User: The target is a bacterial HNH nuclease domain-containing protein, possibly just one domain of it: MAHQVNRTLLNEPFDQLIVLYVWSKATIIPKHDQNEIRKDRCGAWIKFADYGNVNSEYGWEIDHEKPVAKGGTDDLKNLQPLHWRNNRGKGDNWPDWTCSYKSSK

The starting nanobody is: QVQLQESGGGLVQAGGSLRLSCAASGRSISDYMMGWFRQAPGKEREFVATILPSGRIKYYTDSVKGRFTISRDNAKNTVYLQMNSLKPDDTAVYYCAALNVEPRLGRGGRHEIYWGQGTQVTVSS

Here is the predicted structure of the unmutated complex.
């Protein structure tokens, strides 16, 4: 079975402590509550509460920086928070890939 | 291999305070993200608070912000949850949890979350 987005190597949901750890890697936005809203590496705003929500303007997912398809693992160093649009744009591209979405603010 | 034992639960009046402790053994918690979860009867276990290994980064669920404080003392291998302004809705079994953030998993590995046995907190009105 092909690896699904926002899933562990075994296609399971990430445990909540892992979700919180990965969230902690997202960029803090000055003057905003860092526990509610941050930015991914592309500059797209993400809300903690919208984890896994592809119907939200602020939805985000845990991405394997080195994709599972290319031998990437669930090591915490290989996990990053991405806005879902940027995760789709990245796909299995690595190490070279380009951001697809940046929030206007 | 880390083993966790909670203590400090009990019966308390609304508006009161309790301090929970989570003593770890088998491994130093210095490389662990530590957390507190709780489970009320008939409900799923829910996240309460977490503290990253450095101690500088902490997260709380919205219903406890401003009332609960998580802290860690790596020299004592212990994590604490200070619970102030307690409400009947805080009644639950509280569980300590640990995630090692440093291990390399390799192919097919999983992160393991280690859990304590729980300590009962009952808040009467």
């Amino acid at each position: 079975m092909a690896h699904q987005v926002n899933r562990t190597l075994l296609n399971e949901p990430f445990d909540q402590l892992i979700v919180l750890y990965v969230w902690s890697k997202a960029t803090i936005i000055p003057k905003h509550d860092q526990n509610e809203i941050r930015k991914d590496r592309c500059g797209a705003w993400i809300k903690f509460a919208d984890y896994g929500n592809v119907n939200s303007e602020y939805g985000w997912e845990i991405d394997h920086e080195k994709p599972v398809a290319k031998g990437g693992t669930d090591d915490l160093k290989n996990l990053q928070p991405l806005h879902w649009r940027n995760n789709r744009g990245k796909g299995d591209n690595w190490p070279d890939w380009t951001c697809s979405y940046k929030s206007s603010k | 291999q880390v083993q966790l034992q909670e203590s400090g639960g009990g019966l308390v009046q609304a508006g009161g305070s309790l301090r929970l402790s989570c003593a770890a053994s088998g491994r130093s918690i210095s490389d662990y993200m530590m957390g507190w979860f709780r489970q009320a009867p008939g409900k799923e276990r829910e996240f309460v608070a977490t503290i990253l290994p450095s101690g500088r980064i902490k997260y709380y669920t919205d219903s406890v912000k401003g009332r609960f404080t998580i802290s860690r003392d790596n020299a004592k291998n212990t994590v604490y949850l200070q619970m102030n302004s307690l409400k009947p809705d805080d009644t639950a079994v509280y569980y300590c949890a640990a995630l090692n953030v440093e291990p390399r998993l390799g192919r097919g590995g999983r992160h393991e979350i280690y859990w304590g046995q729980g300590t009962q907190v009952t808040v009467s009105s």

Where do they meet?

Expert: The site spans the target's helical Leu17, Ile18, Leu20, Tyr21 and Leu76, a strand bearing Arg38, and loops including Asn35 and Asp75. Numbering is sequential along each chain, not by antibody convention. Every structure and change in binding here is computed, not measured.

User: What does mutating the nanobody's threonine 50 to leucine do?

Expert: Thr50, in CDR2, grazes the target's Leu17 and Leu20. Computed binding goes down sharply. Leucine rests against Leu20, but the binder's Met33 and Tyr59 lose that contact, suggesting crowding.

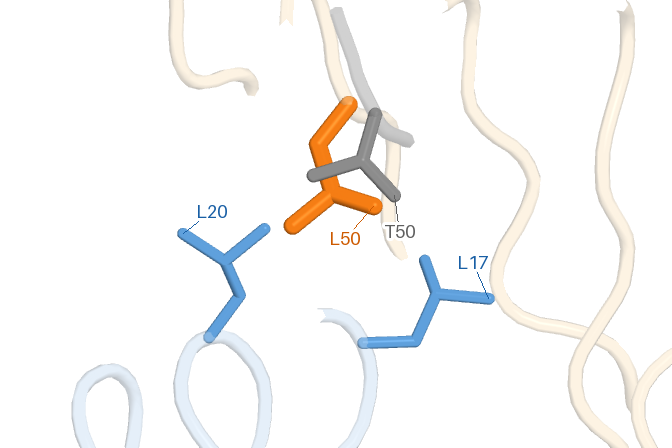
Threonine 50 to leucine beside Leu17 and Leu20, with the old side chain gray, the new one orange and target residues blue. In every panel, a dashed line is a polar contact in that particular model; a bond that most other predictions lack is treated as absent in the text.

User: And leucine 99 to isoleucine?

Expert: Leu99, in CDR3, lies against the target's Leu17 and Ile18. The mutation brings a large drop in computed binding. Isoleucine keeps both contacts, but the binder's Ile113 loses Leu17. Branching nearer the backbone may disturb the fit.

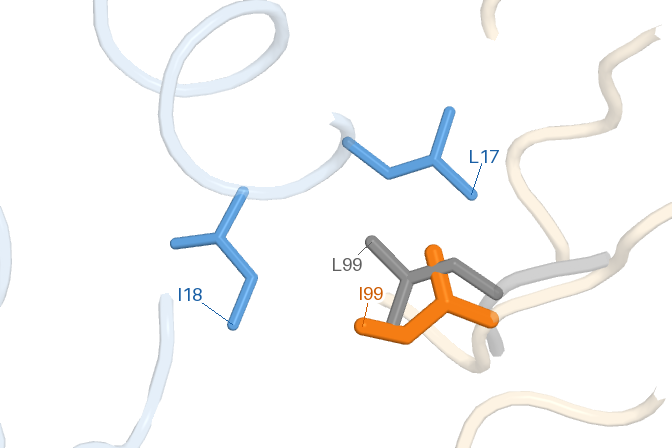
Leucine 99 to isoleucine, with the target's Leu17 and Ile18.

User: What about valine 101 to isoleucine?

Expert: Val101, in CDR3, touches the target's Tyr21 and Leu76. Computed binding goes down. The contacts are unchanged and offer no explanation, though space may be tight.

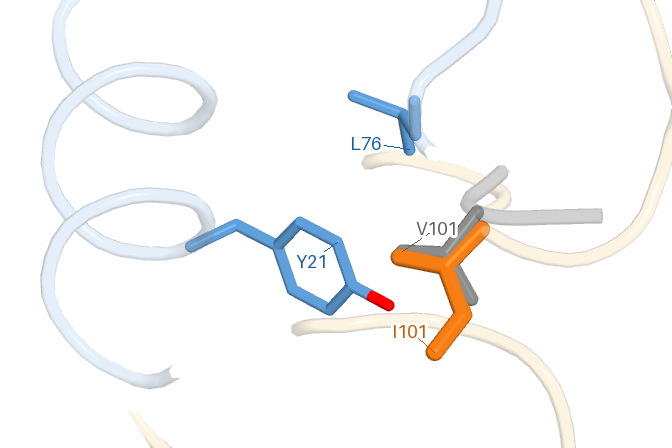
Valine 101 to isoleucine near the target's Tyr21 and Leu76.

User: Threonine 50 to serine?

Expert: From Thr50's light contact with the target's Leu17 and Leu20, this step takes computed binding down. Serine still grazes both, but the binder's Tyr59 loses its hydrogen bond to the target's Arg38. Threonine's methyl may help position its neighbours.

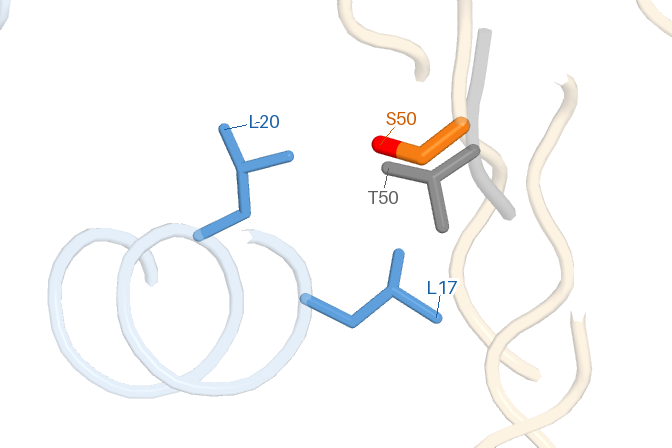
Threonine 50 to serine beside the target's Leu17 and Leu20.

User: How does isoleucine 57 to glutamate fare?

Expert: Ile57, in CDR2, has no lasting target contact. Computed binding goes up, making this the best design so far. Glutamate forms a salt bridge with the target's Arg38, and that pairing of opposite charges probably explains the gain.

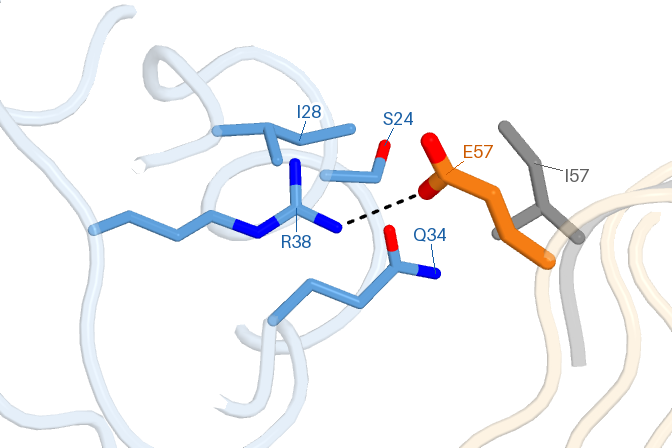
Isoleucine 57 to glutamate, with the target's Ser24, Ile28, Gln34 and Arg38.

User: Leucine 105 to isoleucine, together with arginine 107 to histidine?

Expert: In CDR3, Leu105 touches the target's Asp74 and hydrogen-bonds through its backbone to Asp75, while Arg107 bonds to the target's Gly71 backbone. Computed binding holds about level, and neither mutation is kept. Both new residues lose steady contact, but the binder's Gly109 and His111 form hydrogen bonds to the target's Asp75 and Leu76, perhaps compensating.

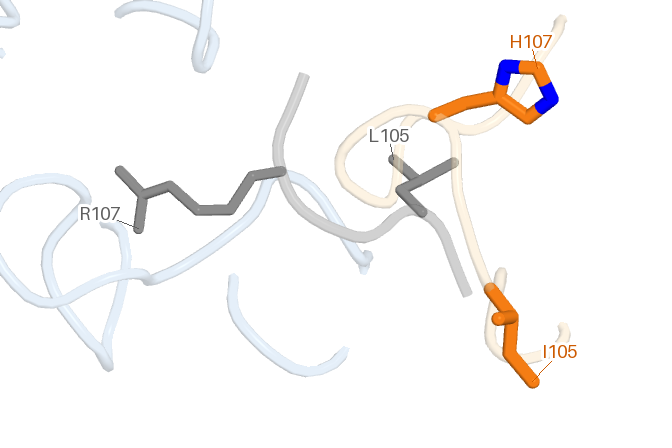
Leucine 105 to isoleucine and arginine 107 to histidine, with the old binder overlaid on the new pose.

User: Alanine 98 to glutamine?

Expert: Ala98, in CDR3, makes no regular contact with the target. Computed binding goes far down. The complex cannot be placed reliably, so any reason is tentative, but glutamine may be too large for the loop's base.

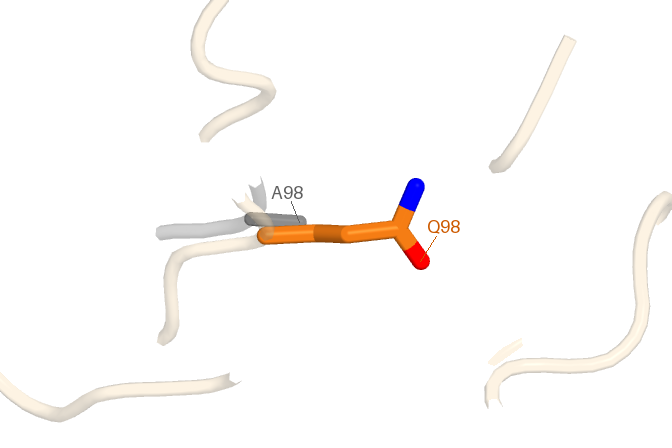
Alanine 98 to glutamine, with no target residue close enough to draw.

User: What happens with threonine 50 to aspartate?

Expert: In the best design so far, Thr50 rests against the target's Leu20. Down goes computed binding, by a wide margin. The modelled arrangement is uncertain, but burying a charge beside leucines would plausibly be costly.

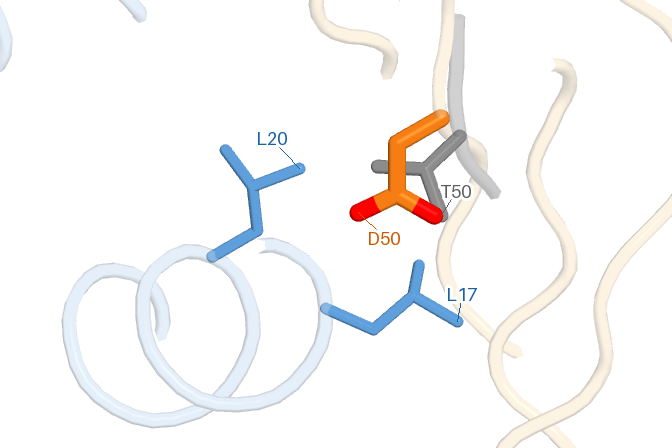
Threonine 50 to aspartate near the target's Leu17 and Leu20.

User: Proline 103 to glutamate?

Expert: Pro103, in CDR3, only brushes the target's Asp75. Computed binding goes up, and Glu103 joins Glu57 in the best design so far. Its contact is just as faint and does not explain the gain; removing proline may let the loop relax.

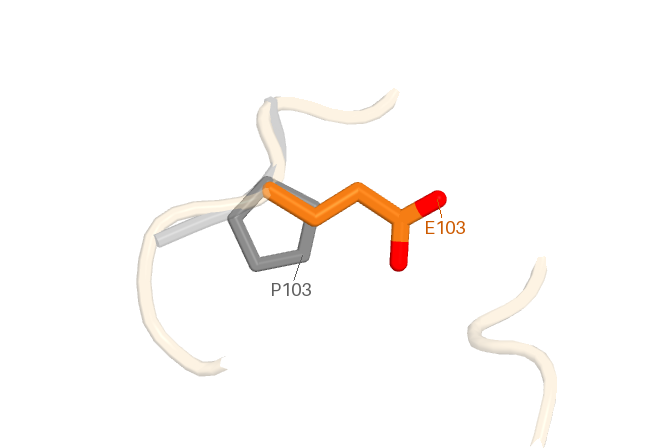
Close-up of proline 103 to glutamate.

User: Glycine 106 to serine, with arginine 107 to asparagine?

Expert: Neither CDR3 residue holds a steady target contact at this point. The pair sends computed binding up, and both are carried forward. Ser106 stays clear and Asn107 grazes the target's Thr73, while the binder's Arg104 and His111 settle against Asp75, with His111 leaving Ile18. The loop may sit better, though neither mutation can be credited alone.

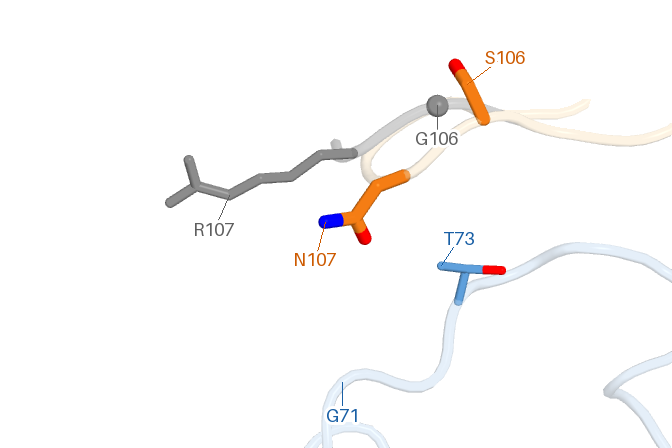
Glycine 106 to serine and arginine 107 to asparagine, near the target's Gly71 and Thr73.

User: And tyrosine 59 to tryptophan?

Expert: Tyr59, in CDR2, contacts the target's Leu20 and Asn35. Computed binding is essentially unchanged, so tyrosine stays. Tryptophan retains both contacts and reaches the target's Phe48, suggesting that either aromatic ring suits this spot.

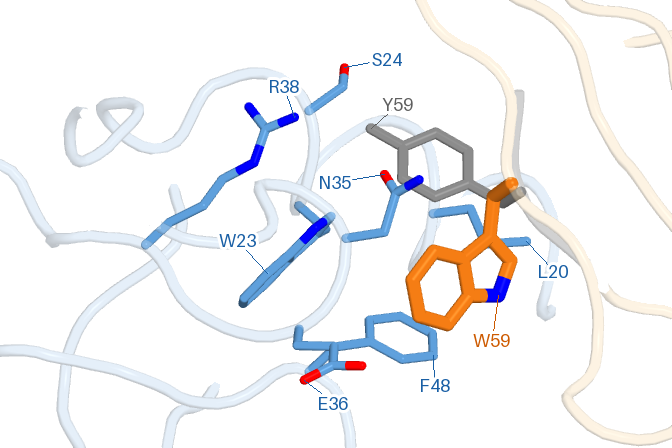
Tyrosine 59 to tryptophan among target residues including Leu20, Asn35 and Phe48.

User: Leucine 99 to aspartate, plus arginine 104 to aspartate?

Expert: Leu99 now touches the target's Leu17, Ile18 and Leu76. Arg104, also in CDR3, lies along the target's Lys77 and forms a salt bridge with Asp75. Computed binding goes down steeply. Asp99 hardly reaches the hydrophobic patch, and Asp104 puts a negative charge beside Asp75. Both probably hurt, in unknown proportions.

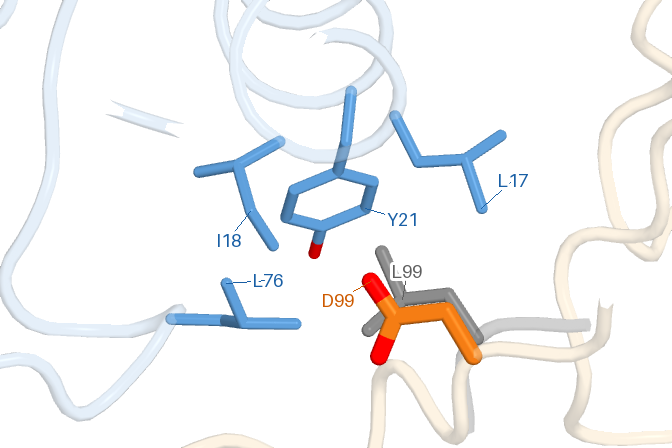
Leucine 99 to aspartate, with the target's Leu17, Ile18, Tyr21 and Leu76.

User: What about leucine 105 to tyrosine?

Expert: Leu105 now nestles against the target's Asp74 and Asp75, keeping its backbone hydrogen bond. The step ends with computed binding far down. Tyrosine merely skims Asp75 and the bond is gone, as is one from the binder's Lys58 to the target's Asn35. The bulky ring may shift the nanobody.

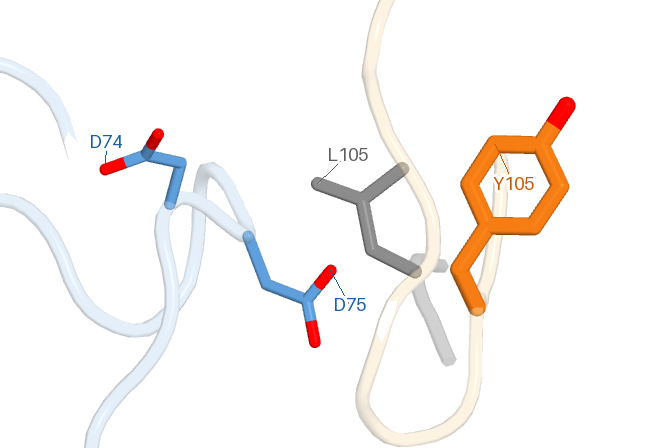
Leucine 105 to tyrosine beside the target's Asp74 and Asp75.

User: And leucine 105 to asparagine?

Expert: The same contacts with the target's Asp74 and Asp75 are at stake. Computed binding goes down heavily. Asparagine also loses the backbone bond and only grazes Asp75. Since isoleucine was tolerated in a paired mutation, this position may prefer a medium aliphatic side chain.

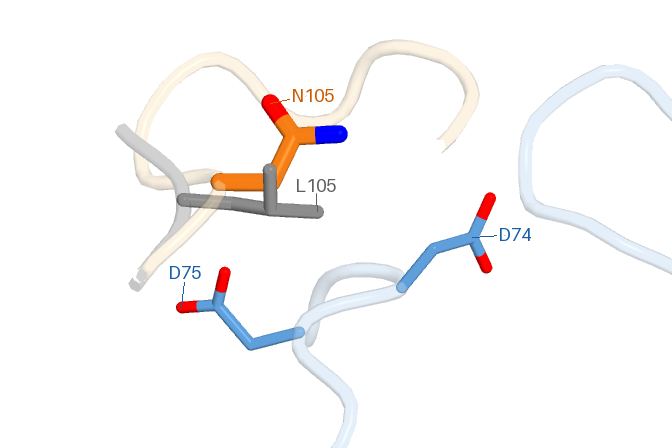
Leucine 105 to asparagine beside the target's Asp74 and Asp75.

User: Glutamate 57 to tyrosine, with histidine 111 to methionine?

Expert: Glu57 pairs with the target's Arg38. His111, in CDR3, touches the target's Asp75 and Leu76 and hydrogen-bonds to the Leu76 backbone. Together the mutations bring computed binding down. Tyr57 meets the target's Ile28 and Gln34, and Met111 meets Ile18, Asp74 and Leu76. The hydrogen bond and the salt bridges from positions 57 and 104 all vanish, which likely outweighs the new packing.

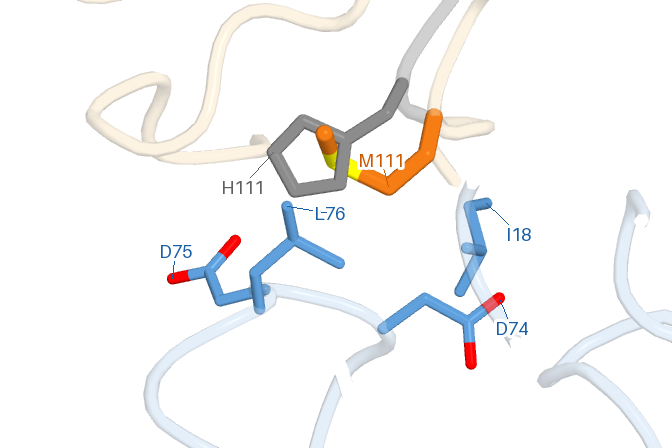
Histidine 111 to methionine, with the target's Ile18, Asp74, Asp75 and Leu76.

User: Valine 101 to leucine, with isoleucine 113 to serine?

Expert: Val101 touches the target's Tyr21 and Leu76, and Ile113, in CDR3, its Asp15 and Leu17. Computed binding goes down. Leu101 loses Leu76, while Ser113 hydrogen-bonds to Asp15 but loses Leu17. Reduced hydrophobic contact at either position could be responsible.

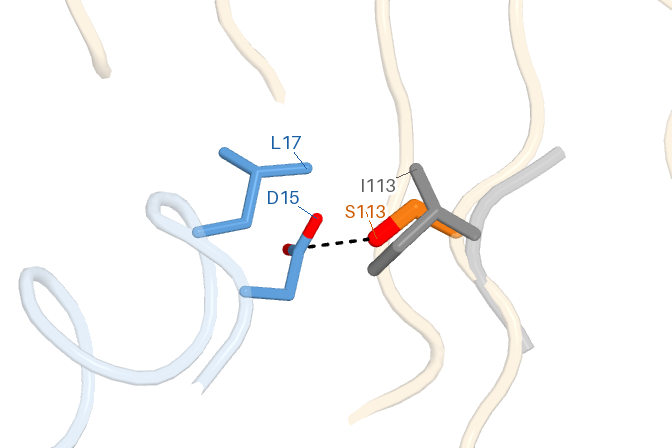
Isoleucine 113 to serine near the target's Asp15 and Leu17.

User: Which design is best overall?

Expert: The one with Glu57, Glu103, Ser106 and Asn107. Its computed binding is far above the start's, and its interface is confidently predicted: QVQLQESGGGLVQAGGSLRLSCAASGRSISDYMMGWFRQAPGKEREFVATILPSGREKYYTDSVKGRFTISRDNAKNTVYLQMNSLKPDDTAVYYCAALNVEERLSNGGRHEIYWGQGTQVTVSS

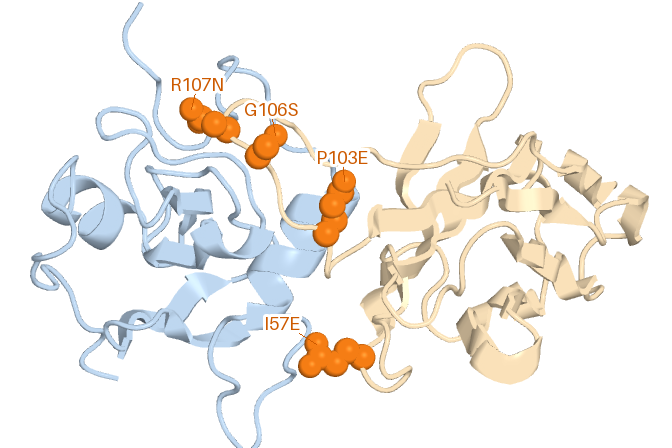
The final complex, with the target pale blue, the binder pale orange and the changed side chains as orange spheres.

User: What does this target want from a binder?

Expert: The predictions favor a closely fitted hydrophobic centre. The binder's Leu99, Val101 and Ile113, with the untested Met33, Phe37 and Phe47, cover the target's Leu17, Ile18, Leu20, Tyr21 and Leu76. Position 50 does best as threonine, and 59 accepts tyrosine or tryptophan.

At the edges they favor complementary charges: glutamate at binder position 57 for the target's Arg38, and arginine at 104 for Asp75. The binder's Leu105 and His111 add hydrogen bonds to the target's Asp75 and Leu76, and polar residues at 103, 106 and 107 appear to help indirectly.

The predictions argue against glutamine at 98, a bulky or polar residue at 105, negative charge in the hydrophobic centre or at 104, and even conservative swaps at 50, 99 and 101.